Biochemist: The target is an MmcQ-like protein from Vibrionaceae: MMRSAMNKEQIIEFILTLPEAELDYPFGTDVMVFKVLGKMFALIIVNDGIVDINLKGAPADNEALASMFTAIRPGYHMNKKHWITVSVTEEIEDGMLKGLIDRSYDLVVAKLKKADRERLAIHR

The starting minibinder is: SMTVKERLEAIFQRARRLFFALIRYKSPDVAGYRAYRRELRRLRREARRAKAEGDTPEAREKLKRVESLIELLEELLEDAEADAAEAAQ

Predicted complex (target, then binder):
Amino acid sequence: MMRSAMNKEQIIEFILTLPEAELDYPFGTDVMVFKVLGKMFALIIVNDGIVDINLKGAPADNEALASMFTAIRPGYHMNKKHWITVSVTEEIEDGMLKGLIDRSYDLVVAKLKKADRERLAIHR
Amino acid sequence: SMTVKERLEAIFQRARRLFFALIRYKSPDVAGYRAYRRELRRLRREARRAKAEGDTPEAREKLKRVESLIELLEELLEDAEADAAEAAQ
Repeated sequence: MMRSAMNKEQIIEFILTLPEAELDYPFGTDVMVFKVLGKMFALIIVNDGIVDINLKGAPADNEALASMFTAIRPGYHMNKKHWITVSVTEEIEDGMLKGLIDRSYDLVVAKLKKADRERLAIHR
Repeated sequence: SMTVKERLEAIFQRARRLFFALIRYKSPDVAGYRAYRRELRRLRREARRAKAEGDTPEAREKLKRVESLIELLEELLEDAEADAAEAAQ
């Protein structure tokens, strides 16, 4: 019972290790948008100390995750089976969260132009 | 006759409402996406008018933030429209 959920600062630090990840605060400190080459791959919203992170994923994987974890549900984006919302609680192990973040980043990068994908892969 | 500063604040608040609509609402139908696209075009027009009229340091900084937010909204809307088109397959 010693380990708790990743806090906001730890999550930000991890995301910013991803190649060319950039952070923007469009409405102050409670909404954080993370982009790679102008494409959003993560969105953090903090409500009353609860950290929710929105991440892209394949629809089948997202459906399975939402059925397995109470902390995971279909994402904020309406009509998009490609996003989940993860409430960062003790149910979500650090490695699992980092893996979901990696998954989202890689999916967004996969849709970039070839030259950009190759440049980002050098640092991956 | 609103000042440039008041106009930019109004644009920012409308952009904020559109952001949360894109984040929190269940998927709109085609008419809903057209309405979002129309609102974004209106925000761009109003920002261009404010740019042409404003020239204080405060107005320039607010305009930069408004323009950045409009770019984010464009990305969110494009992503939502693309996913809706794929889901219709």

Where do they meet?

Structural biologist: Binder helices 1 and 3 cover a nonpolar patch on the target's strands, including Val31, Val33, Met40 and Leu43, and surround the target loop bearing Pro26 and Phe27. All structures and binding changes here are computed, not measured.

Biochemist: Is the first step, p.Phe19Asn/p.Phe20Ile/p.Ser68Phe/p.Asp83Asn, harmful or helpful?

Structural biologist: Very harmful, the prediction says. Binder Phe19 originally rests against target Phe27, Val31 and Leu43, which probably suit polar asparagine poorly. But the variant cannot be placed reliably, and any of the four edits could contribute.

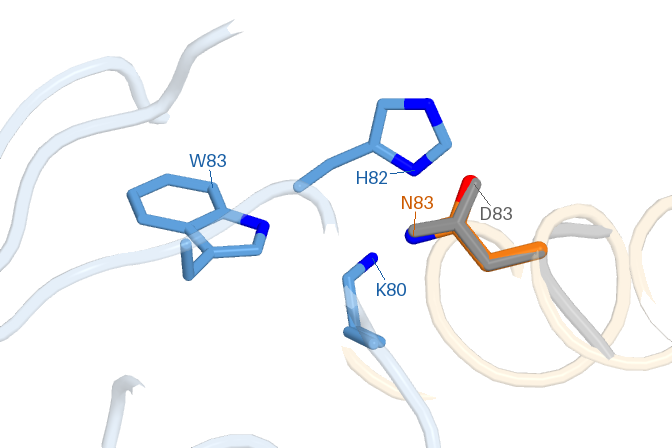
The p.Asp83Asn edit, overlaid on the earlier pose, has its old side chain in gray and its new one in orange, with target Lys80, His82 and Trp83 in blue. Here and below, any dashes link polar atoms that lie close in one sampled model; a bond that most other predictions lack is treated as absent in the text.

Biochemist: Back on the starting design, consider p.Lys26Pro/p.Leu69Gln. Does it raise, lower or preserve binding?

Structural biologist: It raises predicted binding, giving the best design so far, on which the next step builds. Binder Gln69 keeps leucine's contact with target Phe27, and adds packing and a backbone hydrogen bond to target Pro26. The binder's new proline only grazes target His77, so glutamine seems the likelier contributor.

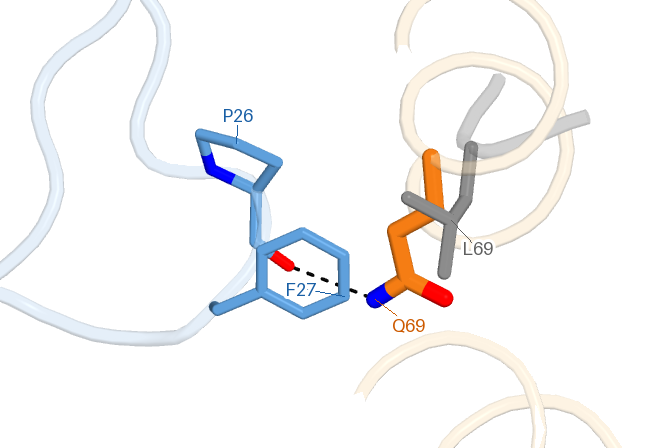
The p.Leu69Gln edit beside target Pro26 and Phe27.

Biochemist: I'm thinking about p.Gln69Tyr. Worth it?

Structural biologist: Probably not; binding is predicted to fall sharply, so glutamine stays. Tyrosine keeps the hydrogen bond to target Pro26 but leaves target Phe27, and binder Glu75 loses its hold on target Met40. The bulky ring may shift the helix.

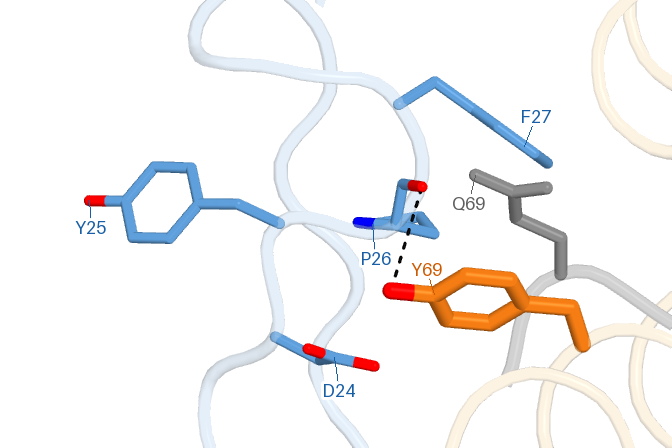
The p.Gln69Tyr edit with target residues Asp24 through Phe27.

Biochemist: How does p.Glu75Leu affect the thermodynamic favourability of binding?

Structural biologist: It goes down in the model, so glutamate stays. Binder Glu75 lies against target Lys39 and Met40 and hydrogen-bonds to the latter's backbone. Leucine's side chain cannot make that bond and finds no lasting contact.

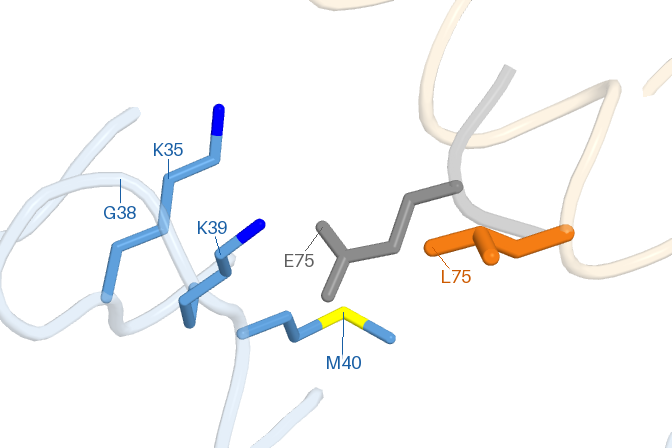
The p.Glu75Leu edit near target Lys35, Lys39 and Met40.

Biochemist: Is binding worse or better with p.Phe19Ser/p.Tyr25Gln?

Structural biologist: Worse, as predicted, and both are dropped. Binder Phe19 spans target Phe27, Val31, Leu43 and Ile45, whereas serine reaches only Phe27. Binder position 25 brushes target His77 either way, so lost hydrophobic coverage is the likelier cause.

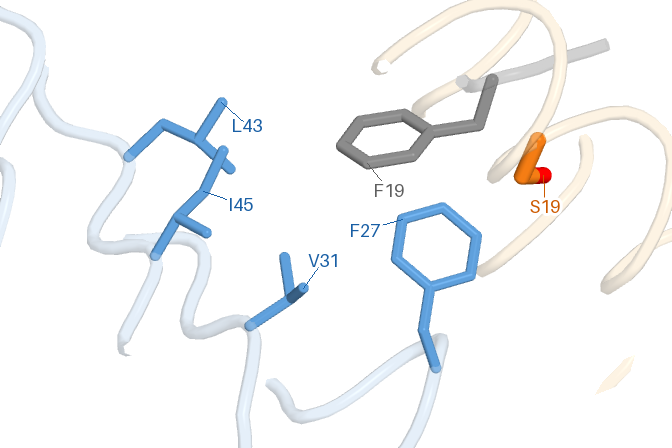
The p.Phe19Ser edit among target Phe27, Val31, Leu43 and Ile45.

Biochemist: Is p.Leu72Val harmful or helpful?

Structural biologist: Helpful, by prediction, and it joins the best design so far. Valine keeps target Val33 and trades target Pro26 for Phe27. Binder Arg16 also exchanges packing against target Phe27 for a hydrogen bond to its backbone and a salt bridge with target Asp30. The shorter side chain may let the loop settle better.

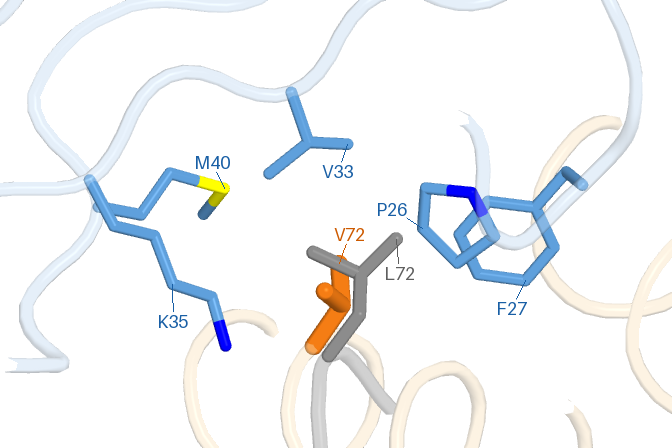
The p.Leu72Val edit with target Pro26, Phe27, Val33 and Met40.

Biochemist: Consider p.Phe19Ser/p.Tyr25Ser. Does it raise, lower or preserve binding?

Structural biologist: It greatly lowers predicted binding, so neither is kept. Binder Ser19 again gives up target Val31, Leu43 and Ile45. Binder position 25 also loses its backbone hydrogen bond to target His77, and new bonds nearby apparently fail to compensate.

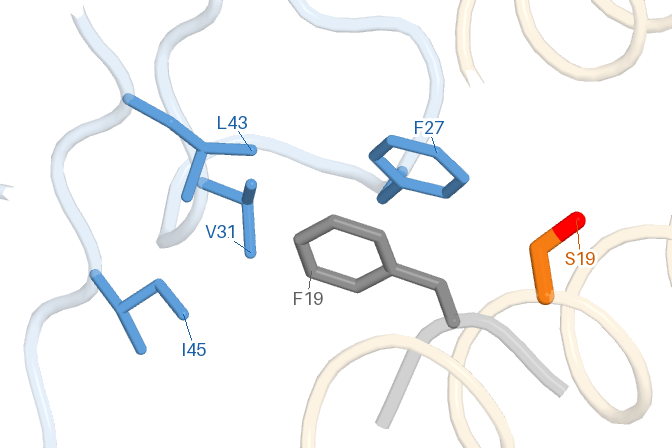
The p.Phe19Ser edit facing target Phe27, Val31, Leu43 and Ile45.

Biochemist: Would p.Arg65Ala be worth it?

Structural biologist: Not for binding; little change is expected, and arginine stays. Alanine loses the hydrogen bond to target Tyr25's backbone and merely skims target Pro26, suggesting that bond is dispensable.

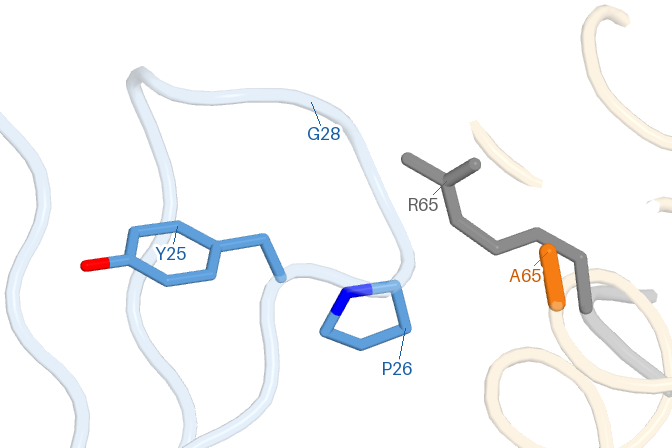
The p.Arg65Ala edit near target Tyr25, Pro26 and Gly28.

Biochemist: What happens to the favourability of binding with p.Leu22Val/p.Ser27Gln/p.Gln69Leu?

Structural biologist: It drops steeply in the model, and all three are discarded. Binder Leu69 still lies against target Pro26 and Phe27 but cannot supply glutamine's hydrogen bond, and binder Arg16 loses its polar contacts. Binder positions 22 and 27 have little contact to lose, which points tentatively to 69.

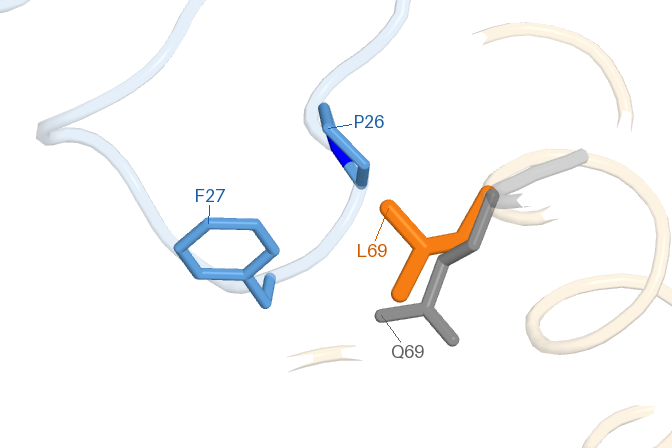
The p.Gln69Leu edit beside target Pro26 and Phe27.

Biochemist: Is binding worse or better with p.Arg17Asp/p.Leu43Ile/p.Ser68Ala?

Structural biologist: Better, the model says, and all three carry forward. Binder positions 17 and 43 make no stable target contact before or after, while Ala68 gives up serine's hydrogen bond to target Asp24. Alanine generally favours helices, but the contacts don't explain this gain.

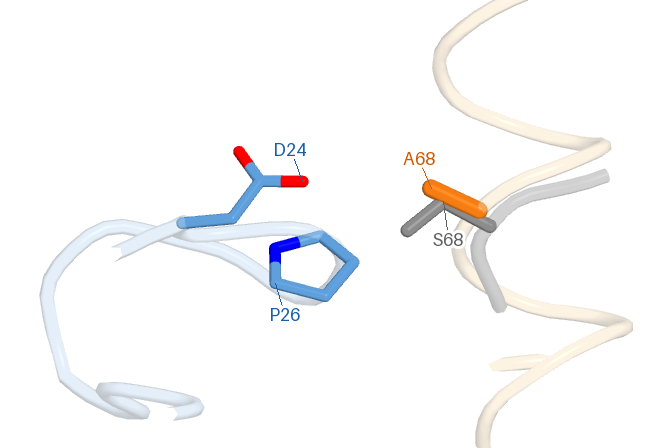
The p.Ser68Ala edit near target Asp24 and Pro26.

Biochemist: Is p.Phe12Tyr/p.Tyr25Pro harmful or helpful?

Structural biologist: Neither, apparently; predicted binding is similar, so the pair is left out. Binder Tyr12 stays against target Phe27 and adds hydrogen bonds to the backbone of target Pro26 and Gly28. Binder Pro25 leans on target Tyr76 but loses the backbone bond to target His77. The effects may cancel, or both may be small.

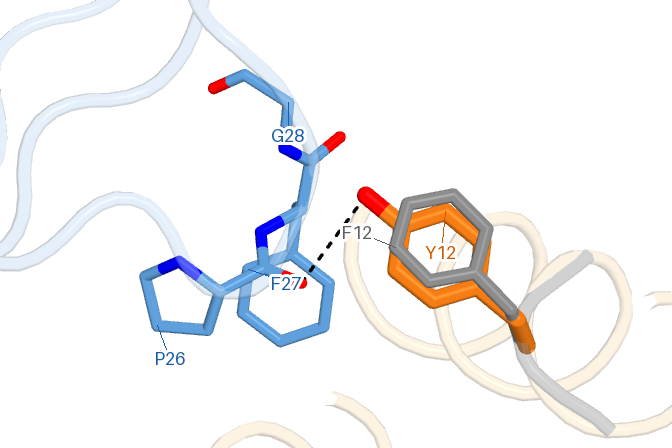
The p.Phe12Tyr edit with target Pro26, Phe27 and Gly28.

Biochemist: Consider p.Phe12Tyr/p.Arg24Tyr/p.Tyr25Leu/p.Asp79Glu. Does it raise, lower or preserve binding?

Structural biologist: It raises predicted binding and becomes the best design so far. Binder Tyr12 adds hydrogen bonds along the target backbone from Pro26 to Gly28. Where aspartate scarcely reaches, the longer binder Glu79 forms a salt bridge with target Lys56 and a hydrogen bond to target Trp83. These gains may outweigh the bonds that binder positions 24 and 25 lose to target Asn47 and His77, though no edit is isolated.

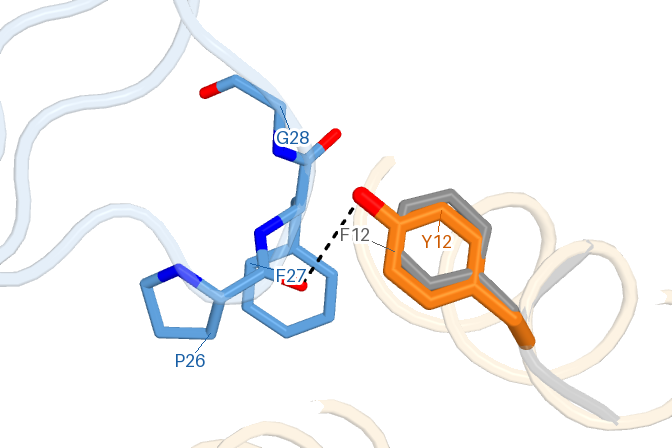
The p.Phe12Tyr edit alongside target Pro26, Phe27 and Gly28.

Biochemist: What about p.Tyr12Asp/p.Phe20Val? Worth it?

Structural biologist: Not for binding; no real change is expected, and neither is adopted. Yet binder Asp12 loses the target loop, and binder Val20 loses phenylalanine's packing against target Val31 and Ile45. The contacts don't explain that tolerance, which cautions against crediting Tyr12 for the previous step.

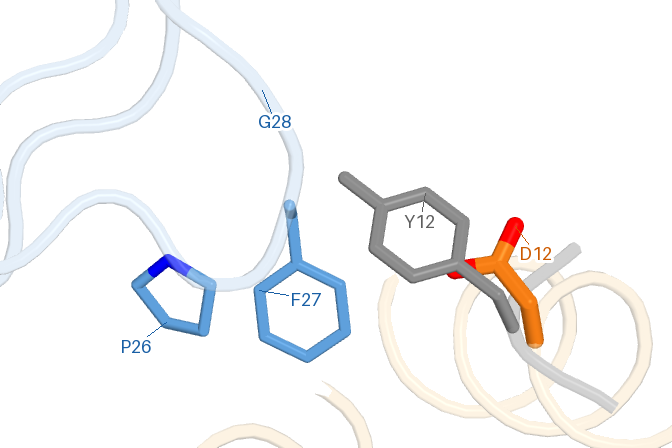
The p.Tyr12Asp edit near target Pro26, Phe27 and Gly28.

Biochemist: How is the favourability of binding affected by p.Leu22Tyr/p.Arg65Ala/p.Gln69Phe?

Structural biologist: It is computed to fall a long way, so none is kept. Binder Phe69 touches target Phe27 but loses target Pro26, hydrogen bond included. Binder Ala65 forfeits polar contacts with target Asp24 and Tyr25, while binder position 22 stays marginal. Since p.Arg65Ala alone is neutral in an earlier step, suspicion falls on Phe69.

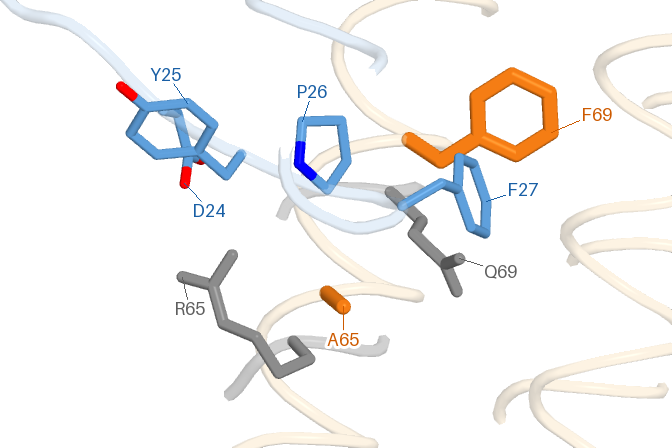
The p.Arg65Ala/p.Gln69Phe edits with target residues Asp24 through Phe27.

Biochemist: Is binding worse or better with p.Arg16Lys/p.Gln69Phe?

Structural biologist: Much worse by prediction, and both are set aside. Binder Lys16 rests on target Phe27 without arginine's backbone bond or its salt bridge to target Asp30. Binder Phe69 keeps the packing but loses the hydrogen bond, and binder Tyr12 loses much of its grip. Packing alone seems insufficient for this loop.

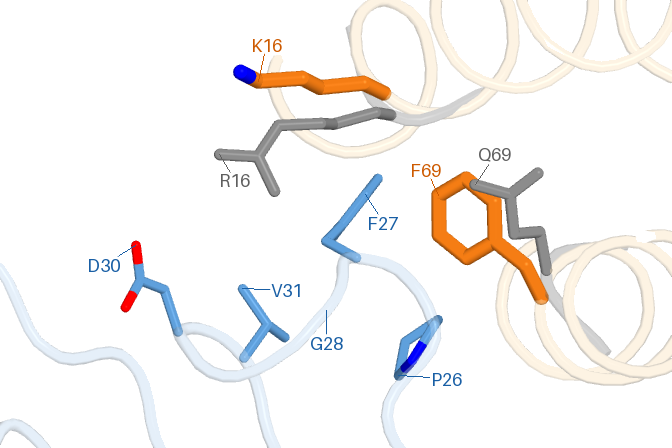
The p.Arg16Lys/p.Gln69Phe edits around target Pro26, Phe27 and Asp30.

Biochemist: Is p.Leu25Tyr/p.Gln69Leu/p.Glu79Asp harmful or helpful?

Structural biologist: Strongly harmful in the model, so none carries forward. Binder Leu69 loses its bond and packing with target Pro26. Binder Asp79 keeps the bond to target Trp83 but loses the salt bridge to target Lys56. Either loss could matter; binder position 25 makes only glancing contact before and after.

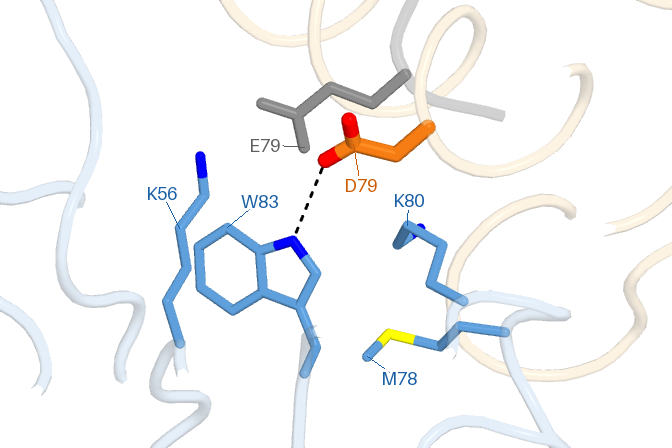
The p.Glu79Asp edit among target Lys56, Lys80 and Trp83.

Biochemist: Which design comes out best overall?

Structural biologist: The one carrying p.Phe12Tyr/p.Arg17Asp/p.Arg24Tyr/p.Tyr25Leu/p.Lys26Pro/p.Leu43Ile/p.Ser68Ala/p.Leu69Gln/p.Leu72Val/p.Asp79Glu. Its interface is confidently modelled, and it is predicted to bind far better than the start.

Its sequence is: SMTVKERLEAIYQRARDLFFALIYLPSPDVAGYRAYRRELRRIRREARRAKAEGDTPEAREKLKRVEAQIEVLEELLEEAEADAAEAAQ

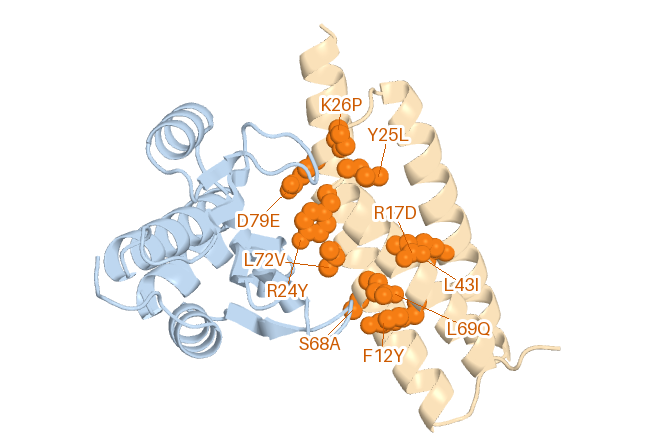
The final complex shows the target in pale blue and the binder in pale orange, with side chains that differ from the start as orange spheres.

Biochemist: So what does this target want from a binder?

Structural biologist: The predictions favour packing around target Pro26 and Phe27 while hydrogen-bonding to their backbone. At binder position 69, only glutamine among the residues tried both bonds to the former and packs against the latter. They also favour binder Phe19 over the hydrophobic strands, compact Val72, and Glu75 reaching target Met40's backbone. With less direct support, they favour binder Arg16 and Glu79, paired with target Asp30 and Lys56. Binder positions 12, 20 and 65 appear more forgiving than their contacts suggest.

The predictions argue against leucine or aromatic rings at binder position 69, leucine at 75, and small polar residues at 19, although those last appear only alongside other edits.